Designing a nanobody against 4-oxalocrotonate tautomerase

How does a binder cover a surface that is both greasy and charged? This site on bacterial 4-oxalocrotonate tautomerase spreads leucine, isoleucine and phenylalanine over helices, strands and loops, among acidic side chains and an arginine. Burying nonpolar groups is generally favorable, but polar groups that lose their water need new partners.

Target sequence: MLAQPDLCTFVAIDCFAGRSVQAKQDIYPEIVNELIRLGIPAVHVTIVLRESALENWGIRGGQAACDVDLGFTVNV

Starting nanobody (VHH): QVQLQESGGGLVQAGGSLRLSCAASGNIDDILLEGWYRQAPGKEREFVASILSDGTLYYADSVKGRFTISRDNAKNTVYLQMNSLKPEDTAVYYCAVLVYDYDTGYTLKLYWGQGTQVTVSS

Here is the predicted structure of the unmutated complex.
């Protein structure tokens, strides 16, 4: 069911699973605020995080992400 | 990490048309927004048009019906087709790409092109 079909805009982000609820809660307003600054009427934008565990990612030329040193912390 | 290469600007008579291109390279898989902005001398940079990752298009009221933004996914290139140009459209046009790379530790990052001059003579 769509409340306003012409105003339904989705931003989907494919990302590694394992970030805390707080880390995700910090992401949503950051994205919305930047979109507003860039001229987008972003109050109706829906953000979807599509999380997948590290073993489900083939990266850097065909390596499983769980087998590489990513250079950053996933579980934050 | 994202490199933007603009082209297509120039001098055109009022009523004419131009097509701007912005080719993106680098880590472009996590682009949230691609857009065009313009800055006339002595003015602040203003929004022109954008395309979001789900394909939703936004236009400034001043260009709606005259400009069309589009994307060629195979070439990672965004276009701005500018029709019915007016002297008021004279500005440096910048492409912008907003990237969020959640899975490599990058934060939200905004990239800008170098700008391309569009001059519309009356």

Numbering runs sequentially along each chain and follows no antibody scheme. Every structure here, and every gain, loss or lack of effect, comes from computation rather than measurement. Each step alters the binder and is compared with the parent sequence, the best design up to that point.

Step 1. What happens when L33D in CDR1 and L52K in CDR2 replace leucines with charges? Result: The design ranks far worse, with no reliable pose. In the parent sequence, Leu33 lies against the target's Leu35, Leu38 and Ile40, and Leu52 against its Thr9 and Ile40. Burying charge on this nonpolar patch is probably costly, though neither change is isolated.

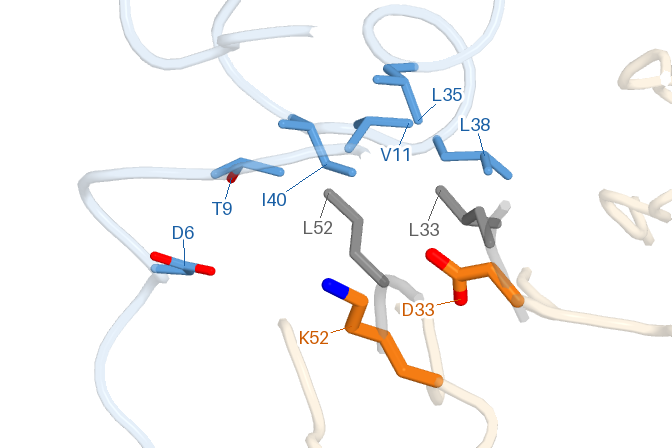
L33D and L52K near the target's Thr9, Leu35, Leu38 and Ile40, with old side chains gray, new ones orange and target residues blue. Here and below, any dashes link polar atoms that lie close in one sampled model; a bond that most other predictions lack is treated as absent in the text.

Step 2. How does L32I in CDR1 fare alongside S53Y in CDR2? Result: Predicted binding is greatly reduced, and the binder cannot be placed with confidence. Its Leu32 rests on the target's Val11, Ile13 and Ile31, while its Ser53 only grazes Phe10, Val11 and Ala12. Altered branching, a bulky ring, or both could spoil the fit.

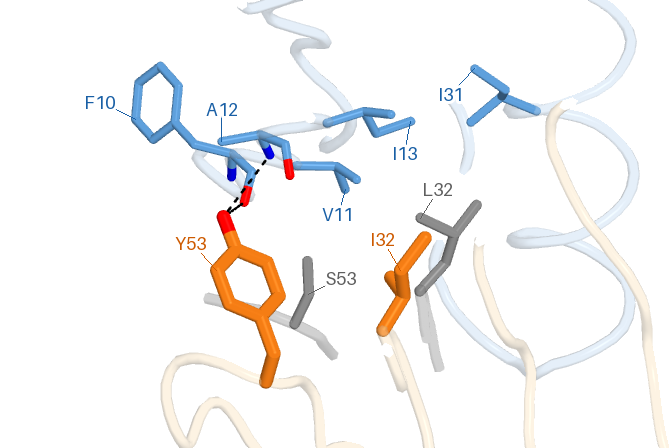
L32I and S53Y with the target's Phe10, Val11, Ala12, Ile13 and Ile31.

Step 3. What does L52V do on its own? Result: The predicted effect is strongly negative. No dependable model remains to show what becomes of Leu52's packing on the target's Thr9 and Ile40. Valine is shorter but still nonpolar, so hydrophobicity alone appears insufficient here.

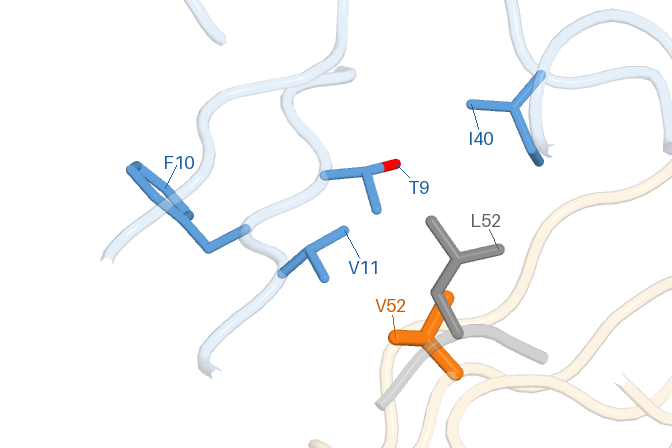
L52V with the target's Thr9, Phe10, Val11 and Ile40.

Step 4. What follows from Y106D, which trades a ring for an acid in CDR3? Result: The design ranks better and becomes the parent sequence. Tyr106 has no lasting contact, whereas Asp106 forms a salt bridge with the target's Arg19, a plausible source of the gain. The binder's Tyr102 gives up a hydrogen bond to that arginine, while its Asp30 gains packing on the target's Ile13 and a hydrogen bond to the Asp14 backbone.

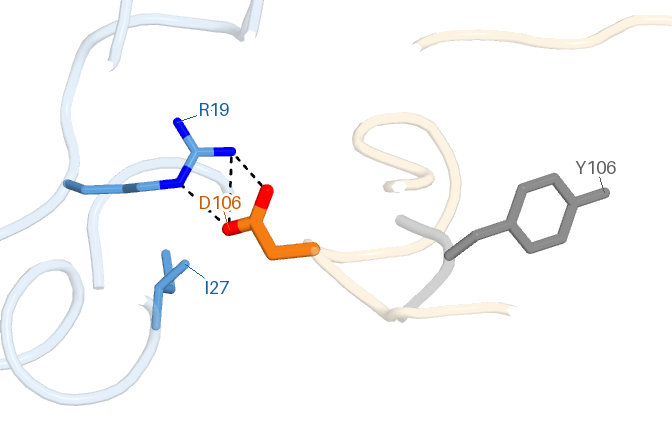
Y106D with the target's Arg19 and Ile27, the old binder overlaid on the new pose.

Step 5. How does the isomer swap L33I compare? Result: Predicted binding is reduced. Ile33 keeps the target's Leu35 and Ile40 but loses Leu38. Nearby, the binder's Asp30 loses its Ile13 packing and its bond to the Asp14 backbone, and its Leu32 leaves Ile31. Branching closer to the backbone may unsettle CDR1 as a whole.

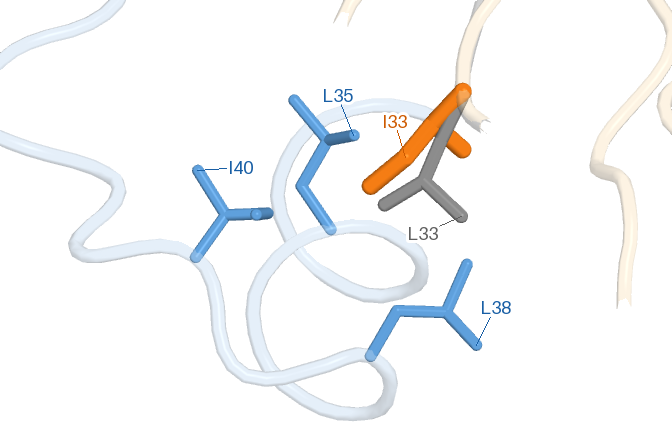
L33I with the target's Leu35, Leu38 and Ile40.

Step 6. What comes of neutralizing a CDR1 acid with D30N? Result: Predicted binding is essentially unchanged, and Asp30 stays. Asn30 preserves the packing on the target's Ile13 and the hydrogen bond to its Asp14 backbone. It removes a like-charge approach to Asp14 but also stops packing against that residue, so either the repulsion is mild or the effects cancel.

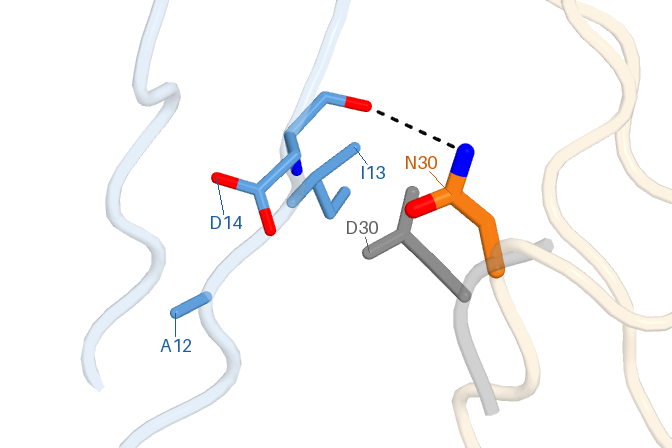
D30N with the target's Ala12, Ile13 and Asp14.

Step 7. What does a larger nonpolar side chain, T104L, do in CDR3? Result: The design ranks about the same and is not adopted. Leucine, like threonine, merely brushes the target's Phe72, so it probably buries little extra surface. The binder's Asp30 loses its packing on the target's Ile13 with no evident cost.

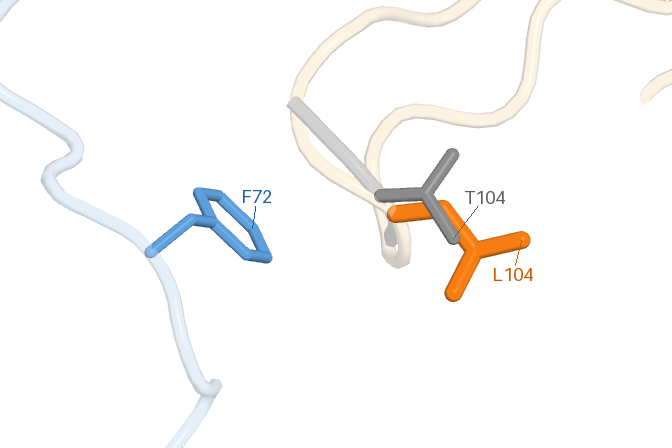
T104L with the target's Phe72.

Step 8. What happens when D54E in CDR2 accompanies L98I in CDR3? Result: The pair is predicted to destabilize the complex severely, leaving no trustworthy pose. Asp54 ordinarily touches the target's Phe10 and hydrogen-bonds to its backbone, while Leu98 sits on the target's Glu34 and Leu38. Both changes preserve chemical class, which suggests that geometry matters at one position or both.

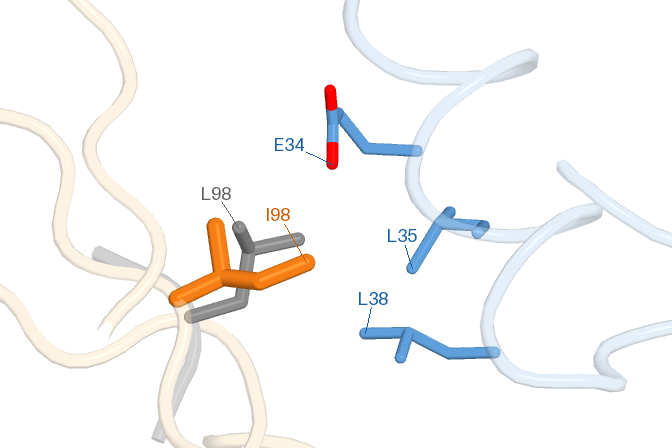
L98I with the target's Glu34, Leu35 and Leu38.

Step 9. What is the effect of removing a CDR3 hydroxyl with Y102F? Result: The predicted effect is neutral, so tyrosine remains. Both rings lie against the target's Cys15, Phe16 and Trp57. The hydroxyl seems to contribute little in this parent sequence.

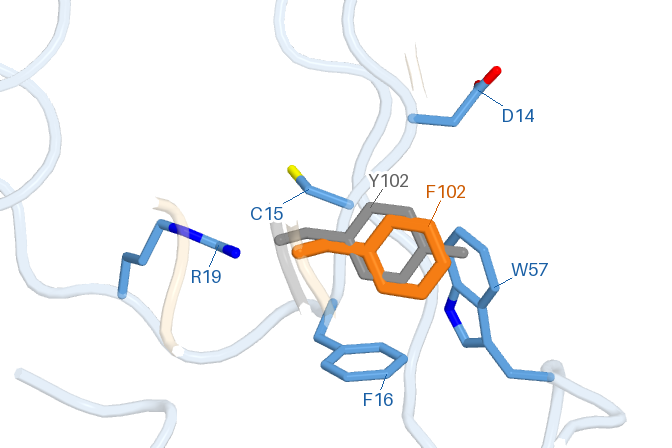
Y102F with the target's Asp14, Cys15, Phe16, Arg19 and Trp57.

Step 10. How do Y58N in CDR2 and L98A in CDR3 fare together? Result: The design ranks much worse, and its placement is uncertain. Tyr58 covers the target's Ile40 and Pro41, and Leu98 meets its Glu34 and Leu38. Smaller side chains would probably leave gaps at both spots, but their shares of the loss cannot be separated.

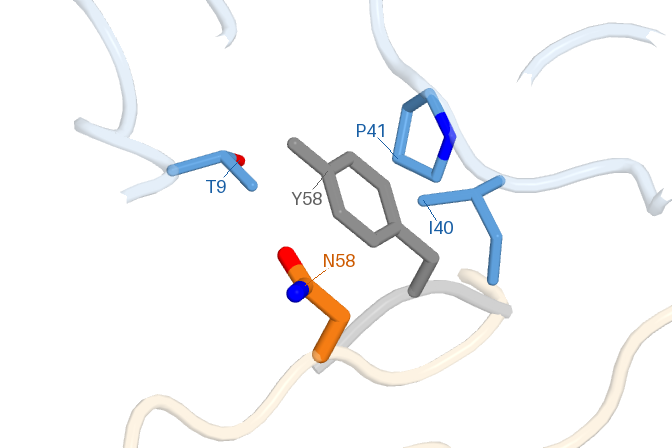
Y58N with the target's Thr9, Ile40 and Pro41.

Step 11. And what of L98V alone? Result: Predicted binding is sharply reduced, again without a credible pose. A single change at this position is therefore enough for a large loss. Leucine's reach and shape may be needed to meet the target's helix at Glu34 and Leu38, a reading consistent with the isoleucine and alanine variants.

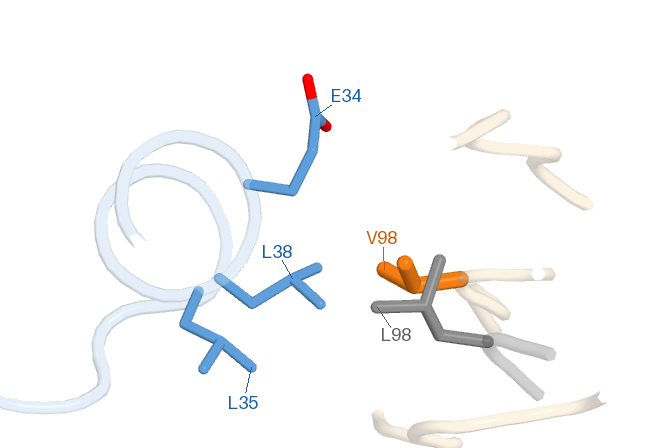
L98V with the target's Glu34, Leu35 and Leu38.

Step 12. What do two amides, L52Q in CDR2 and L108N in CDR3, bring? Result: The predicted effect is heavily negative, and no convincing complex emerges. In the parent sequence, Leu52 contacts the target's Ile40, and Leu108 its Glu30 and Ile31. Lost nonpolar packing is a reasonable guess, but it cannot be assigned to either change.

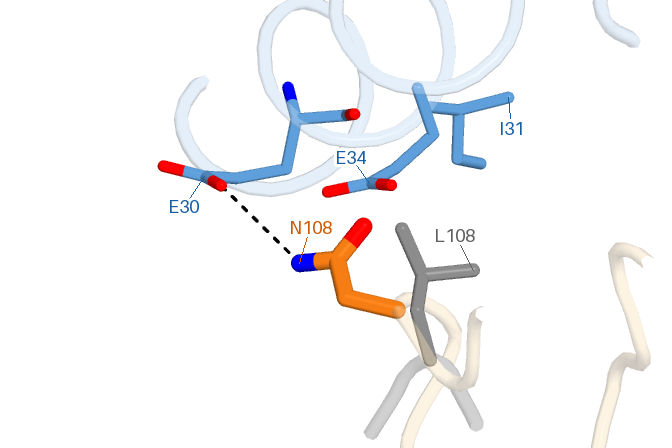
L108N with the target's Glu30, Ile31 and Glu34.

Step 13. Where does L52T leave the design? Result: It ranks about level with the parent sequence, which keeps leucine. Thr52 retains the target's Ile40, and both touches and hydrogen-bonds to its Thr9. Further hydrogen bonds appear from the binder's Ser53 to the Phe10 backbone, Asp54 to Thr9 and Tyr58 to His44. These may offset the smaller size, as the similarly shaped valine could not, although step 3 uses an earlier parent sequence.

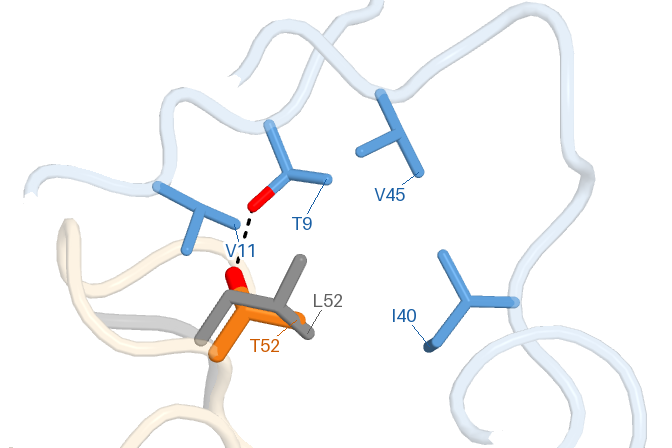
L52T with the target's Thr9, Val11, Ile40 and Val45.

Step 14. What happens when S50F adds a ring to CDR2? Result: The design ranks far worse and has no well-defined pose. Ser50 makes only glancing contact with the target's Ile40. That need not mean there is free space, and phenylalanine may crowd the residues already gathered there.

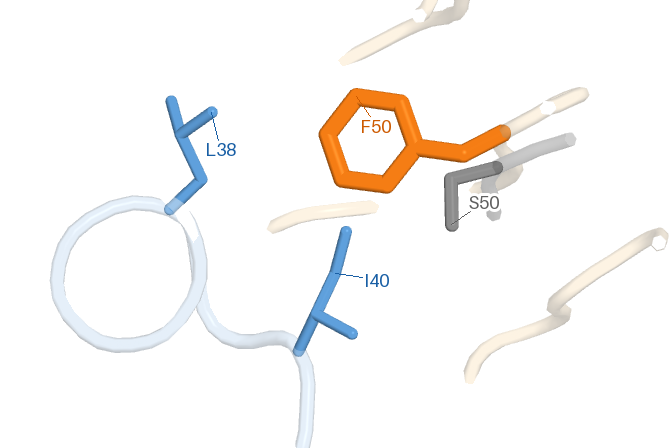
S50F with the target's Leu38 and Ile40.

Step 15. How does the binder respond to L33S in CDR1 with T56S in CDR2? Result: Predicted binding is greatly reduced, with no reliable placement. Leu33 spans the target's Leu35, Leu38 and Ile40, whereas Thr56 scarcely reaches its Thr9. Step 5 makes position 33 the likelier cause, though this pair cannot prove it.

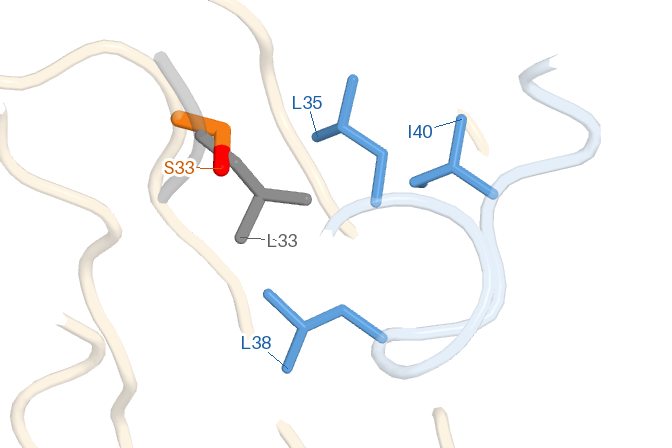
L33S with the target's Leu35, Leu38 and Ile40, the variant overlaid on the earlier design's pose.

Step 16. What does a positive charge, Y102R, do in CDR3? Result: The change is predicted to stabilize the complex and is carried forward. Arg102 gives up the target's Cys15, keeps Phe16 and Trp57, and hydrogen-bonds to the Asp14 backbone. Its long chain and flat, charged tip may supply ring-like packing together with a bond that neither aromatic residue makes. Elsewhere, the binder's Trp112 regains packing on the target's Leu38, while its Asp30 loses the Ile13 contact and its own bond to Asp14.

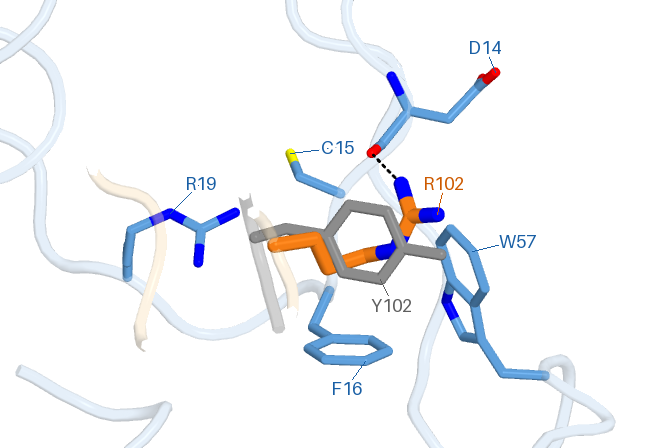
Y102R with the target's Asp14, Cys15, Phe16, Arg19 and Trp57.

Step 17. What comes of the neighboring CDR3 changes D103F and T104S? Result: Predicted binding is improved, and both enter the parent sequence. Asp103 only skims the target's Phe72, but Phe103 settles against its Phe16, Ile59 and Leu70. Position 104 stays at the fringe of Phe72, and the binder's Leu32 loses the target's Ile13. The new nonpolar burial is a plausible explanation, although neither change is tested alone.

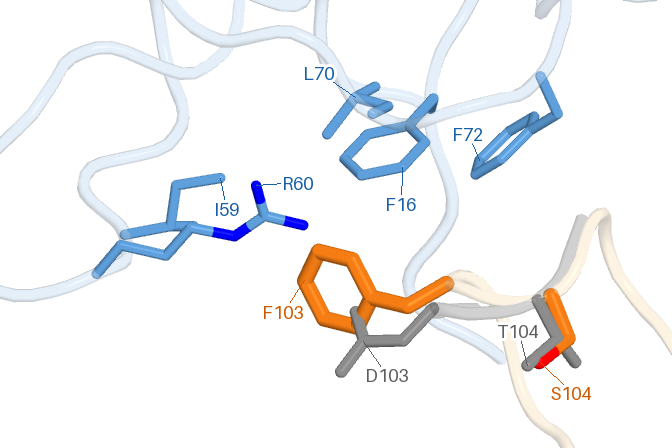
D103F and T104S with the target's Phe16, Ile59, Arg60, Leu70 and Phe72.

Step 18. What does G105Y do within the same loop? Result: The design ranks worse. Gly105 lies at the edge of the target's Arg19 and Phe72, and Tyr105 adds packing on Phe72. The contacts do not explain the loss; perhaps the loop depends on glycine's backbone freedom.

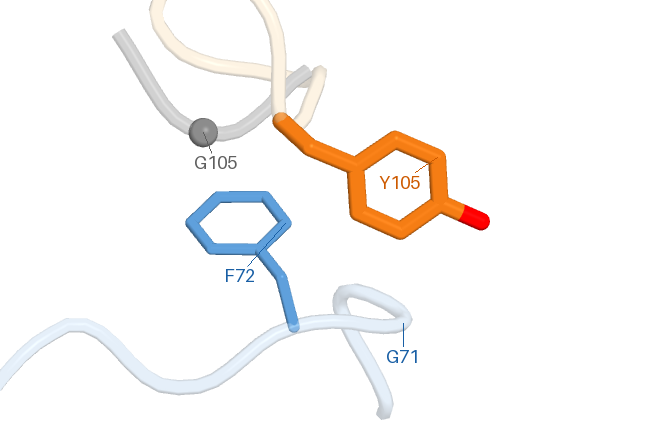
G105Y with the target's Gly71 and Phe72.

Step 19. How does G105P compare with the parent sequence? Result: The predicted effect is negative, so glycine stays. Pro105 meets the target's Cys15 and Ile27, and the binder's Leu32 and Leu108 gain Ile13 and Glu34, respectively. However, the salt bridge from the binder's Asp106 to the target's Arg19 disappears. As with tyrosine, restricting the loop may cost more than added packing returns.

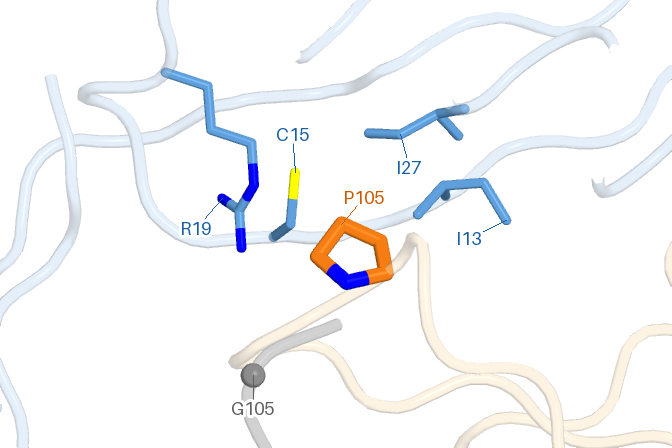
G105P with the target's Ile13, Cys15, Arg19 and Ile27, the old binder overlaid on the new pose.

The best design comes from step 17 and carries Y102R, D103F, T104S and Y106D, all in CDR3. It ranks far better than the start, with a moderately confident predicted interface.

Final sequence: QVQLQESGGGLVQAGGSLRLSCAASGNIDDILLEGWYRQAPGKEREFVASILSDGTLYYADSVKGRFTISRDNAKNTVYLQMNSLKPEDTAVYYCAVLVYDRFSGDTLKLYWGQGTQVTVSS

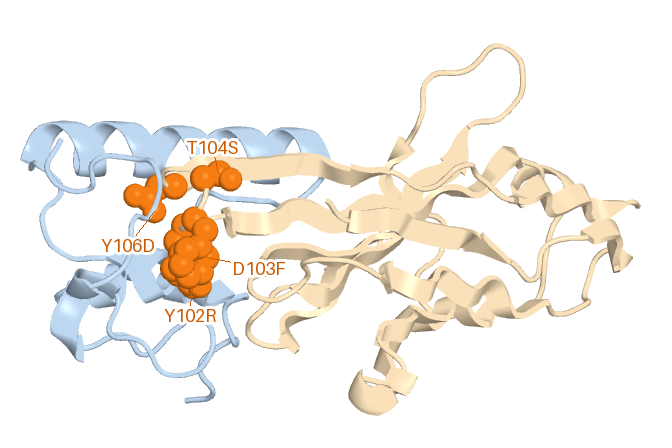
The whole final complex, with the target pale blue, the binder pale orange and side chains that differ from the start as orange spheres.

What, then, does this target want? The predictions favor close nonpolar packing around its Leu35, Leu38 and Ile40, with leucine specifically at binder positions 33 and 98. The binder's Tyr37, Leu110 and Trp112 also cover Leu38, though they go untested. Position 52 accepts leucine or a hydrogen-bonding threonine. The binder's Leu32, Asp54, Tyr58 and Leu108 contribute contacts and are best retained, with the caution that they are changed only in pairs.

In CDR3, the predictions favor arginine at 102 to reach the target's Asp14 backbone, and aspartate at 106 to pair with its Arg19. Phenylalanine at 103, tested only with Ser104, covers the target's Phe16, Ile59 and Leu70. They disfavor isoleucine at 33, valine at 52 or 98, a bulky ring at 50, and replacing Gly105 with tyrosine or proline.